Editing a nanobody against the GTPase HflX

The target was the GTPase HflX from a Gammaproteobacteria bacterium, possibly a single domain of it.

Target sequence: MLHAKYPNCIVMSAHRNDDVAMLRQAIVAFFQQDLVEAGLFLPWSAQKLRGEIFSSCVVLEERADGEGAFLRVRGPRQAVKVLAEQISQTL

Starting nanobody, numbered sequentially like the target: QVQLVESGGGLVQAEGSLRLSCLVSGDISRFFFTGWYRQAPGKQREFVARILEGGGTNYADSVRGRFTISKDNSKKTLYLQMGSLQPEDTAVYYCRLFSLDDYWGQGTQVTVSS

Computed backbone of the complex, before any changes:
Amino acid sequence: MLHAKYPNCIVMSAHRNDDVAMLRQAIVAFFQQDLVEAGLFLPWSAQKLRGEIFSSCVVLEERADGEGAFLRVRGPRQAVKVLAEQISQTL
Amino acid sequence: QVQLVESGGGLVQAEGSLRLSCLVSGDISRFFFTGWYRQAPGKQREFVARILEGGGTNYADSVRGRFTISKDNSKKTLYLQMGSLQPEDTAVYYCRLFSLDDYWGQGTQVTVSS
């Protein structure tokens, strides 16, 4: 469940050199990632993806109209790209 | 404090093309999308195309492949390139900016003759 709630976490042991190297690389990658602000349109038919949006990004604002929910999010560029693609595939 | 002014509408023959422009003026800080809607006589206003913050686009099925939405942030202008126009595309076209407030332009008439 830790990976589902904290997708960028690593579960490791400090007694292994490979684990230490992996942690160093993850820390470097985290500080190098680009955070972007973007809009997502979540049609009412794609509500199953709502949980993934909230777990992968910070939802800054949300407003709905008759077509669905519009979200402004902040998150890693790749995470936002994956979410947008997933929404497009459910349409 | 935000104003939207459409232009570029007019009379065009079927199979023709037209480009609509929407100049956005005022203080824009954050928004969900900018886009185009249209209303034909006797019908309800309907969605045409939008650009979400960050660049994602959506199109109504009736215009997909024929219309292209784009924007020029330096000119604060939203565009709708309309190709392969049909009489059924005749409508008043409205620019919309959807933020915490909901802004609409006054509309521009597009008439497609056979």

All structures and outcomes were computed rather than measured, with each effect derived by comparing predicted interfaces.

Step 1 was F98M, in the binder's CDR3, and the model expected binding to fall sharply. F98 had packed against target R63 and F70, both on strands. With methionine there, no reliable complex was predicted. The flat ring may have given this design support that a flexible chain could not, though there were no new contacts to inspect. The starting design remained the incumbent.

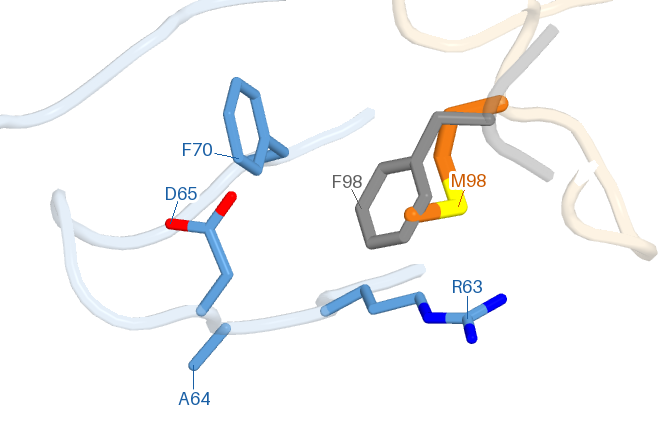
F98M near target R63, A64, D65 and F70, with the old side chain in gray, the new one in orange and target residues in blue. Each close-up shows one of several predicted models, with close polar atoms joined by dashes; the text counts only contacts that most of the models share.

Step 2 was L100D, also in CDR3, and the short version was likely better binding. Leucine had rested against target E61 while making a backbone hydrogen bond to target R63. Aspartate kept that bond, gave up the packing and put a negative charge close to the already negative E61. Those contacts did not explain the gain. L100D was carried forward.

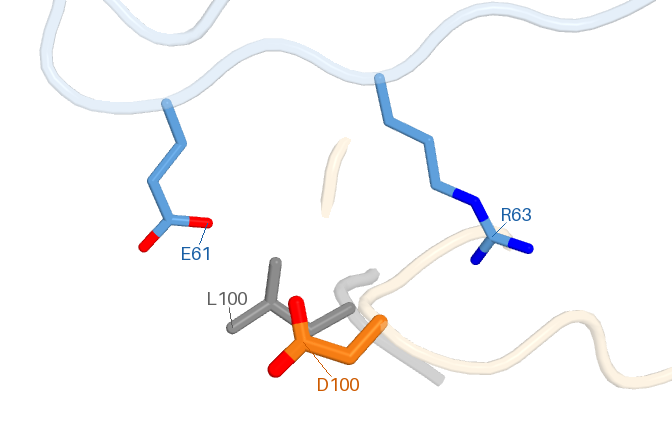
L100D beside target E61 and R63.

Step 3 combined G54D, N58Q and Y59F in CDR2. Following these edits, the target was predicted to be bound far less well than by the incumbent. G54 had only grazed target E37 and A38, whereas D54 packed on A38. N58 had scarcely reached target F41, whereas the longer Q58 hydrogen-bonded to its backbone and lay against target L91. F59 brushed L91, where tyrosine had made no lasting contact.

Elsewhere, binder F33 and R50 gained packing on target F41 and binder E53 on target F70, while binder F32 lost target E62, L71 and R72. The loss could not be assigned to any one edit, and none was kept.

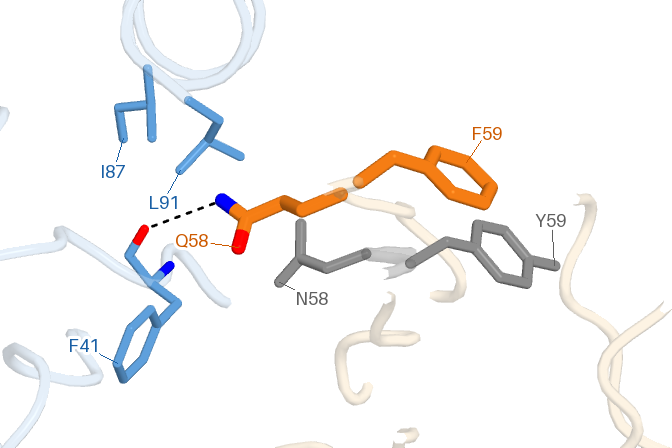
N58Q and Y59F with target F41, I87 and L91.

Step 4 was R96K, in CDR3. Set against the incumbent, this variant was a weaker predicted binder. R96 had formed a salt bridge with target D65, but K96 found no stable partner. Binder D102 gained a salt bridge with target R63, and binder E53 stopped packing on target R72. Lysine has the same charge as arginine but less reach, and in this setting it seemed to fall short of D65. R96 stayed.

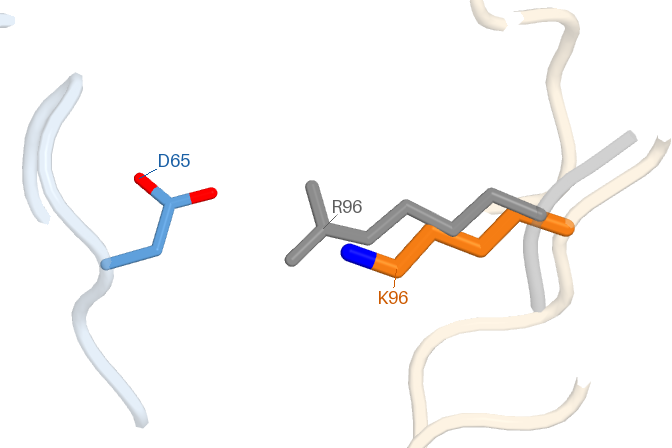
R96K and target D65.

Step 5 was L52M, in CDR2, and the modelled interface bound much worse. Leucine had packed on target G39, L40, F41 and F70, a largely nonpolar patch on the strands, and methionine touched the same residues. The one change noted elsewhere was that binder F32 came off target R72. The contacts gave little explanation for so large a drop. The edit was discarded.

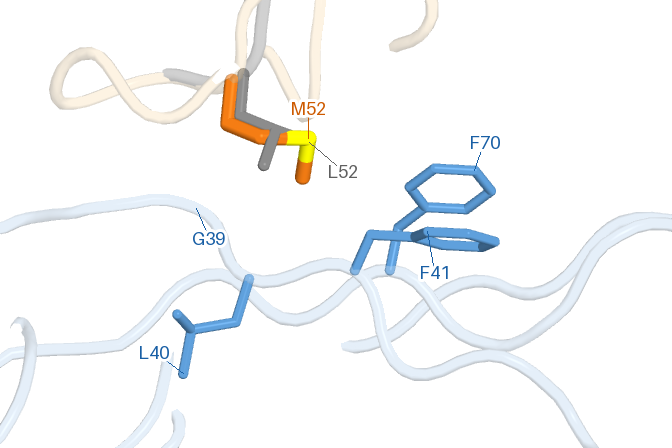
L52M against target G39, L40, F41 and F70.

Step 6 combined L52M, G54D and F98M, for which the model expected binding to fall steeply. L52 had covered the target's G39 to F41 stretch and F70, G54 had lain just within reach of target E37 and A38, and F98 had sat on target R63 and F70. The variant could not be placed on the target with any confidence. Each edit had already appeared in a losing variant, and together they offered no rescue. The incumbent stood.

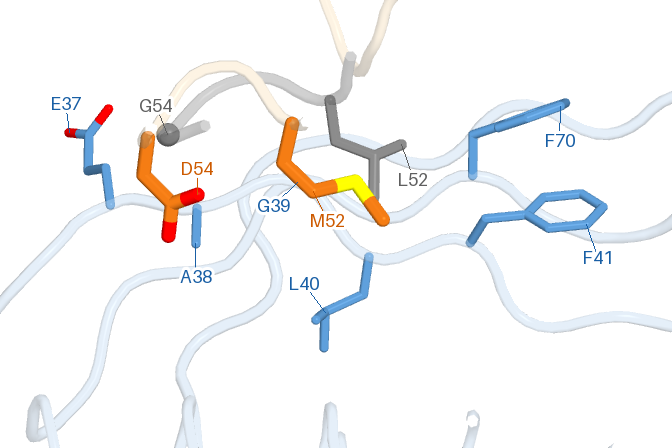
L52M and G54D with target E37, A38, G39, L40, F41 and F70.

Step 7 was D100W, in CDR3, and it came down to likely worse binding. Tryptophan removed the like-charge pairing with target E61, packed on that residue and kept the backbone hydrogen bond to target R63. Leucine, aspartate and tryptophan had all made that bond, and both hydrophobic residues fared worse than aspartate. A small polar side chain apparently suited this charged area, for reasons the contacts did not show. D100 was retained.

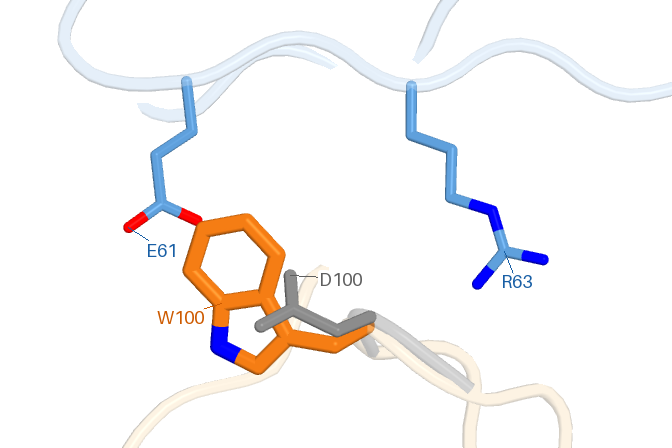
D100W beside target E61 and R63.

Step 8 paired G56M with N58Q in CDR2. After these edits, the target was expected to be bound better than by the incumbent. G56 had made no regular contact, while M56 reached V80 and A84 on a target helix. Q58 again replaced a glancing touch on target F41 with a hydrogen bond to its backbone and packing on target L91. Binder F33 and R50 settled onto target F41, and binder E53 onto target F70. Binder R30 lost its packing on target R72, and binder F32 lost target E61 and E62.

The longer side chains plausibly helped by covering nonpolar surface and satisfying a backbone polar group. Neither was tested alone, so the credit belonged to the pair, and both were carried forward.

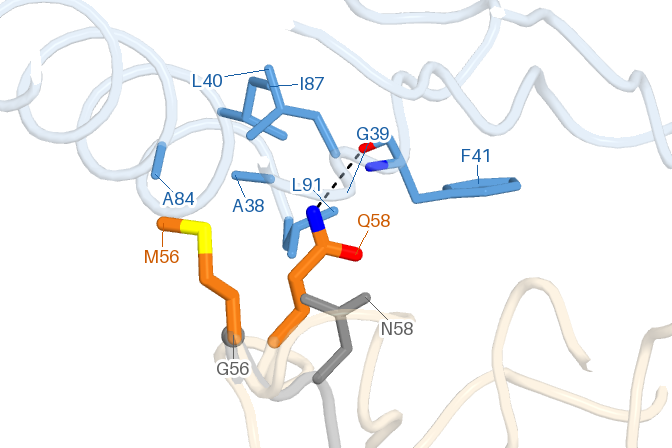
G56M and N58Q among target A38, G39, L40, F41, A84, I87 and L91.

Step 9 was G54D alone, in CDR2. Compared with the incumbent, the variant was a far weaker binder in the prediction. G54 had no consistent contact by then, while D54 packed on target A38 and hydrogen-bonded to the backbone of target G39. The neighboring binder E53 lost its own backbone-to-backbone bond with G39. Farther off, binder Y37 and R96 picked up target E67.

Every variant carrying D54 had now done badly. Glycine may have allowed a loop shape that aspartate could not adopt, or the added charge may have been unwelcome near target E37. G54 stayed.

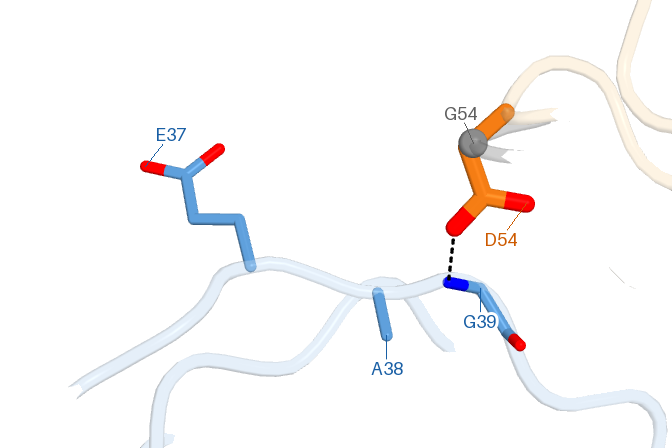
G54D near target E37, A38 and G39.

Step 10 was R96K again, in CDR3, and the computed interface bound better. R96 had bridged to target D65 alone, whereas K96 formed salt bridges with both D65 and the loop residue E67. In the binder's framework, Y37 gained a hydrogen bond and packing with target E67, and F47 packed on target L91. These gains came at the cost of binder L52 packing on target F70, and of the backbone bonds from binder E53 to target G39 and binder D100 to target R63.

The same edit had lost in step 4, before M56 and Q58 were present. Those residues may have shifted the binder enough for lysine to reach both acids. R96K joined the incumbent.

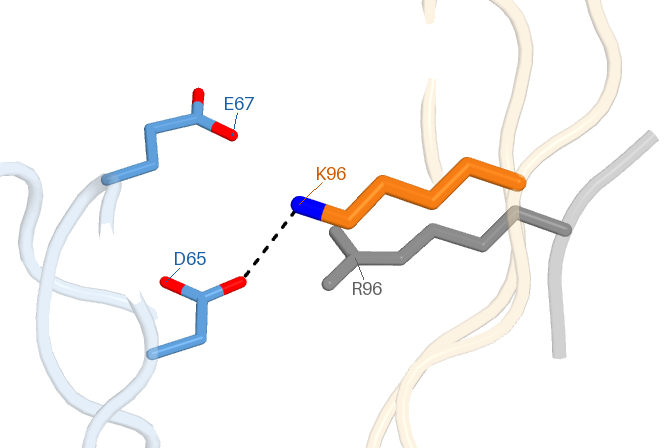
R96K with target D65 and E67.

Step 11 was L52F, in CDR2, and the model expected a large fall in binding. Leucine had been packing on target G39, L40 and F41, and with phenylalanine no trustworthy binding mode emerged. A bulky, rigid ring was probably hard to fit so close to the target strand. The edit was dropped.

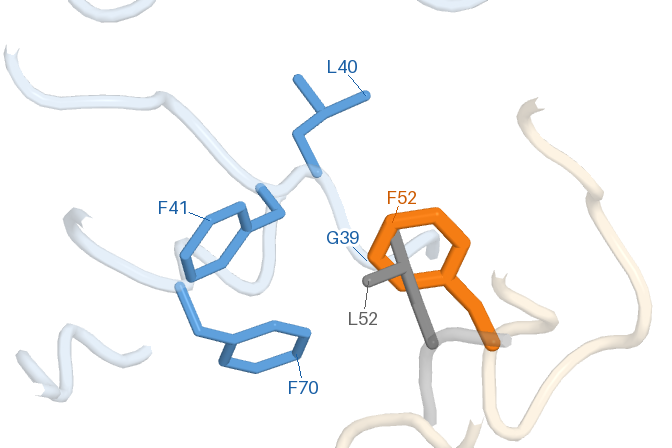
L52F with target G39, L40, F41 and F70.

Step 12 was R50K, in CDR2, which in brief meant likely much worse binding. R50 had both packed on target F41 and formed a salt bridge with target E67. K50 kept only the packing. The framework also lost the backbone bond from binder D61 to target L91 and the hydrogen bond from binder R64 to target S88. Positive charge was evidently not enough, and arginine's length and broad charged tip were probably needed to serve F41 and E67 together. R50 stayed.

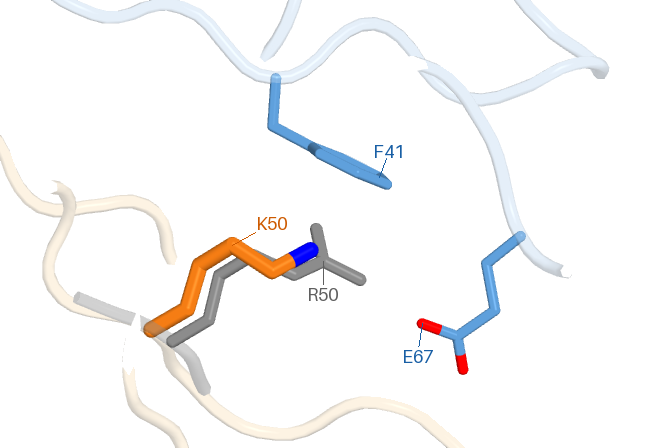
R50K with target F41 and E67.

Step 13 combined F32S in CDR1 with F98E and D102S in CDR3. With these edits, the target was predicted to be bound far more weakly than by the incumbent. F32 had packed on target R63 and F70, F98 on target R63, A64 and D65, and D102 against the like-charged D65. The variant yielded no dependable complex. Removing two rings and bringing a new acid toward D65 could have outweighed any relief at position 102, but the effects were not separable. All three edits were discarded.

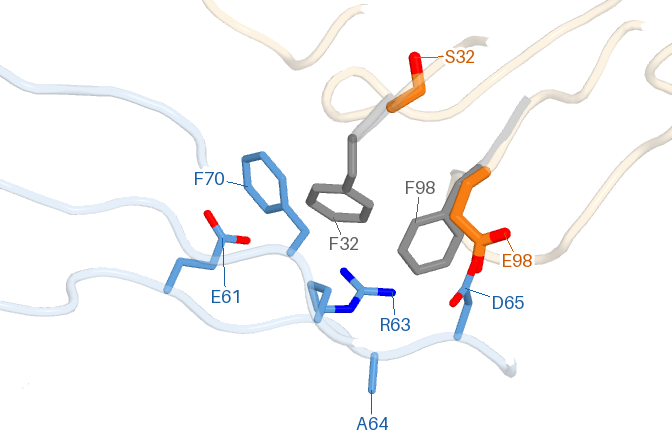
F98E and F32S, with the variant laid onto the earlier design's pose, near target E61, R63, A64, D65 and F70.

Step 14 combined F32Q in CDR1, R50K in CDR2 and K96R in CDR3. Relative to the incumbent, the variant was expected to be a much weaker binder. Q32 still packed on target F70 and traded the ring's packing on target R63 for hydrogen bonds to E61 and R63. K50 stayed on target F41, and R96 kept the salt bridge to target D65, but both lost target E67. Binder Y37 lost E67 too, and binder F47 left target L91. Backbone bonds formed from binder E53 to target G39 and from binder S99 to target R63.

Letting go of E67 was a plausible cause. R50K had been very costly by itself, so little could be concluded about Q32. Nothing was carried forward.

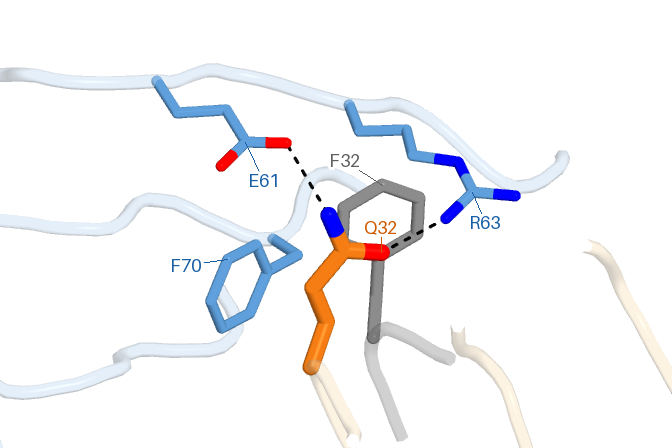
F32Q with target E61, R63 and F70.

Step 15 paired Y59E in CDR2 with K96R in CDR3, and the predicted interface bound far worse. Y59 had lightly touched target L91, while E59 held no contact. R96 again bridged to target D65 without E67. Binder Y37 lost its packing on target E67, binder F47 left target L91, and binder R64 lost its hydrogen bond to target S88. In exchange, binder F32 packed on target E61, binder L52 regained target F70, and binder E53 bonded to the backbone of target G39.

Restoring arginine undid the gain of step 10, and a charge in place of a ring near L91 may have deepened the loss. The incumbent was unchanged.

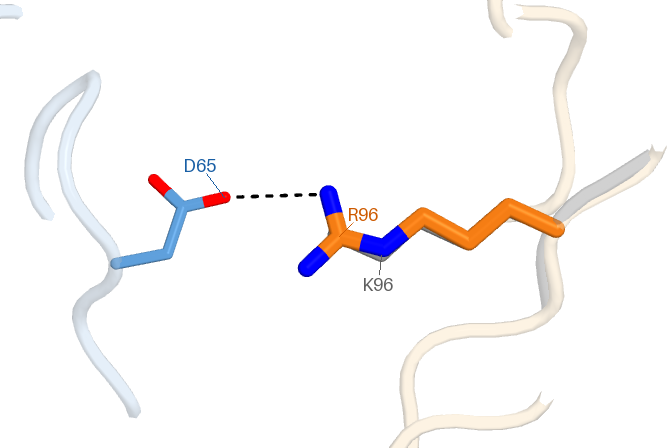
K96R and target D65, with the old binder laid onto the new pose.

Step 16 combined R50M in CDR2 with F98Y and S99W in CDR3. The model expected binding to drop heavily. R50 had engaged target F41 and E67, F98 had rested on target R63, A64 and D65, and S99 had no fixed partner. No credible pose was found for the variant. Methionine could not replace the salt bridge, and the added bulk in CDR3 may have caused crowding, though no single edit could be blamed. None was kept.

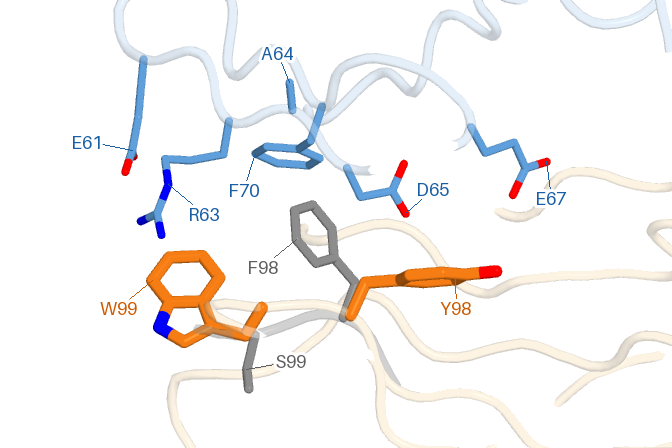
F98Y and S99W, with the variant laid onto the earlier design's pose, near target E61, R63, A64, D65, E67 and F70.

Step 17 combined L52M and Y59F in CDR2 with F98M in CDR3, and the short version was likely better binding. M52 kept leucine's packing on target G39 and L40 but exchanged F41 for F70. M98 kept the ring's contacts with target R63, A64 and D65 and added F41 and F70. F59, like tyrosine, only skimmed target L91. Binder M56 gained target A38, and backbone bonds formed from binder E53 to target G39 and from binder S99 to target R63.

Each methionine had done badly alone in an earlier design, and they had also failed together alongside G54D. With M56, Q58 and K96 in place, their flexibility may have let them share the surface around target F41 and F70. No variant isolated the source of the gain, and all three edits were carried forward.

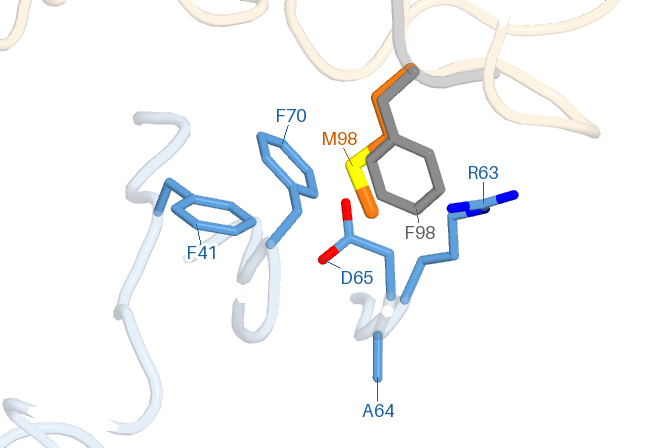
F98M among target F41, R63, A64, D65 and F70.

Step 18 was M56I, in CDR2, after which the target was predicted to be bound much less well than by the incumbent. M56 had come to lie on target A38 and L40 in the strand, whereas I56 touched only A84 in the helix. Binder E53 moved away from the like-charged target E61 and formed a salt bridge with target R72, but binder D61 and R64 lost their hydrogen bonds to target L91 and S88. The shorter, branched isoleucine probably could not follow methionine's path to the strand. M56 stayed.

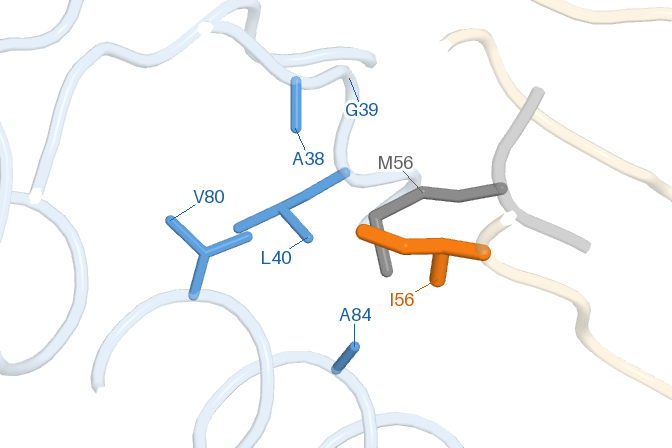
M56I with target A38, G39, L40, V80 and A84.

Step 19 combined R30T in CDR1, F59N in CDR2 and D101N in CDR3. Set against the incumbent, the variant was a far weaker predicted binder. R30 had formed a salt bridge with target E61, despite lying near the positive target R72. F59 and D101 had made only marginal contact with target L91 and R63, respectively. The prediction did not settle on a convincing complex. Loss of the salt bridge or of the ring at position 59 could have contributed, but the edits were not separated. All were discarded.

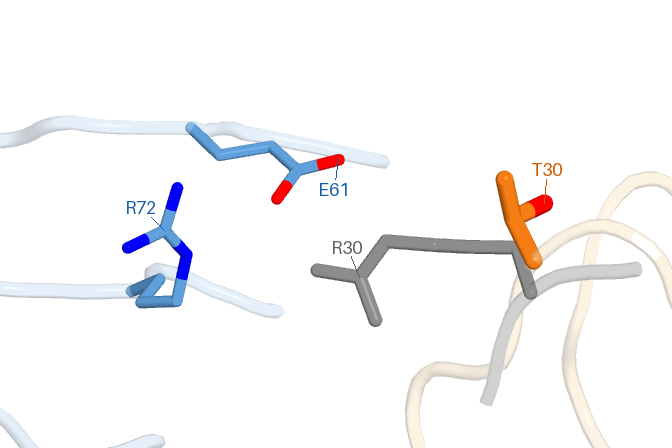
R30T, with the variant laid onto the earlier design's pose, near target E61 and R72.

The best design overall came from step 17 and carried L52M, G56M, N58Q, Y59F, R96K, F98M and L100D. It was predicted to bind far better than the starting nanobody, with a confidently modelled interface.

Final sequence: QVQLVESGGGLVQAEGSLRLSCLVSGDISRFFFTGWYRQAPGKQREFVARIMEGGMTQFADSVRGRFTISKDNSKKTLYLQMGSLQPEDTAVYYCKLMSDDDYWGQGTQVTVSS

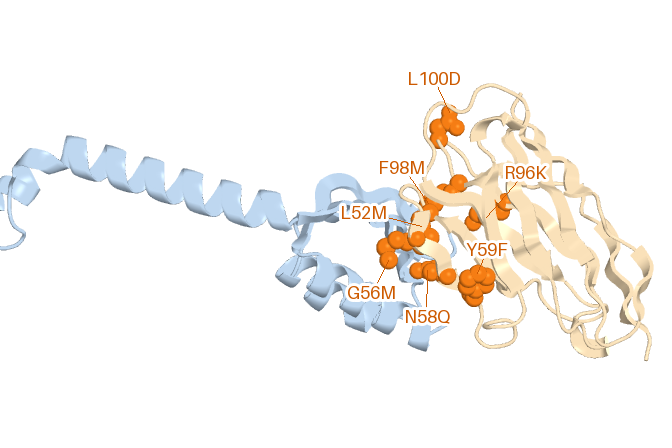
The final complex, with the target in pale blue, the binder in pale orange and the side chains that differ from the start as orange spheres.

For this target, the predictions favored nonpolar cover over the strand residues A38 to F41 and F70, supplied by binder F32, F33, M52, M56 and M98. Position 56 did best with a long, unbranched chain, while methionine at 52 and 98 worked only together and in the later design. Beside that patch, target D65 and E67 called for positive residues of suitable reach: arginine at binder position 50 and, once M56 and Q58 were present, lysine at 96, with binder Y37 also bonding to E67.

Polar contacts completed the favored interface. Binder Q58 and E53 bonded to the target backbone at F41 and G39, and binder D61 and R64 held target L91 and S88. Binder S99, D100 and D102 engaged target R63, and binder R30 paired with target E61.

The predictions argued against aspartate in place of binder G54, phenylalanine at 52, isoleucine at 56, lysine at 50 and large hydrophobic residues at 100. Polar replacements at binder positions 32, 59 and 98 also fared poorly, though only in combined edits. Even conservative edits could change direction as the rest of the binder changed, so each was best judged within the design that carried it.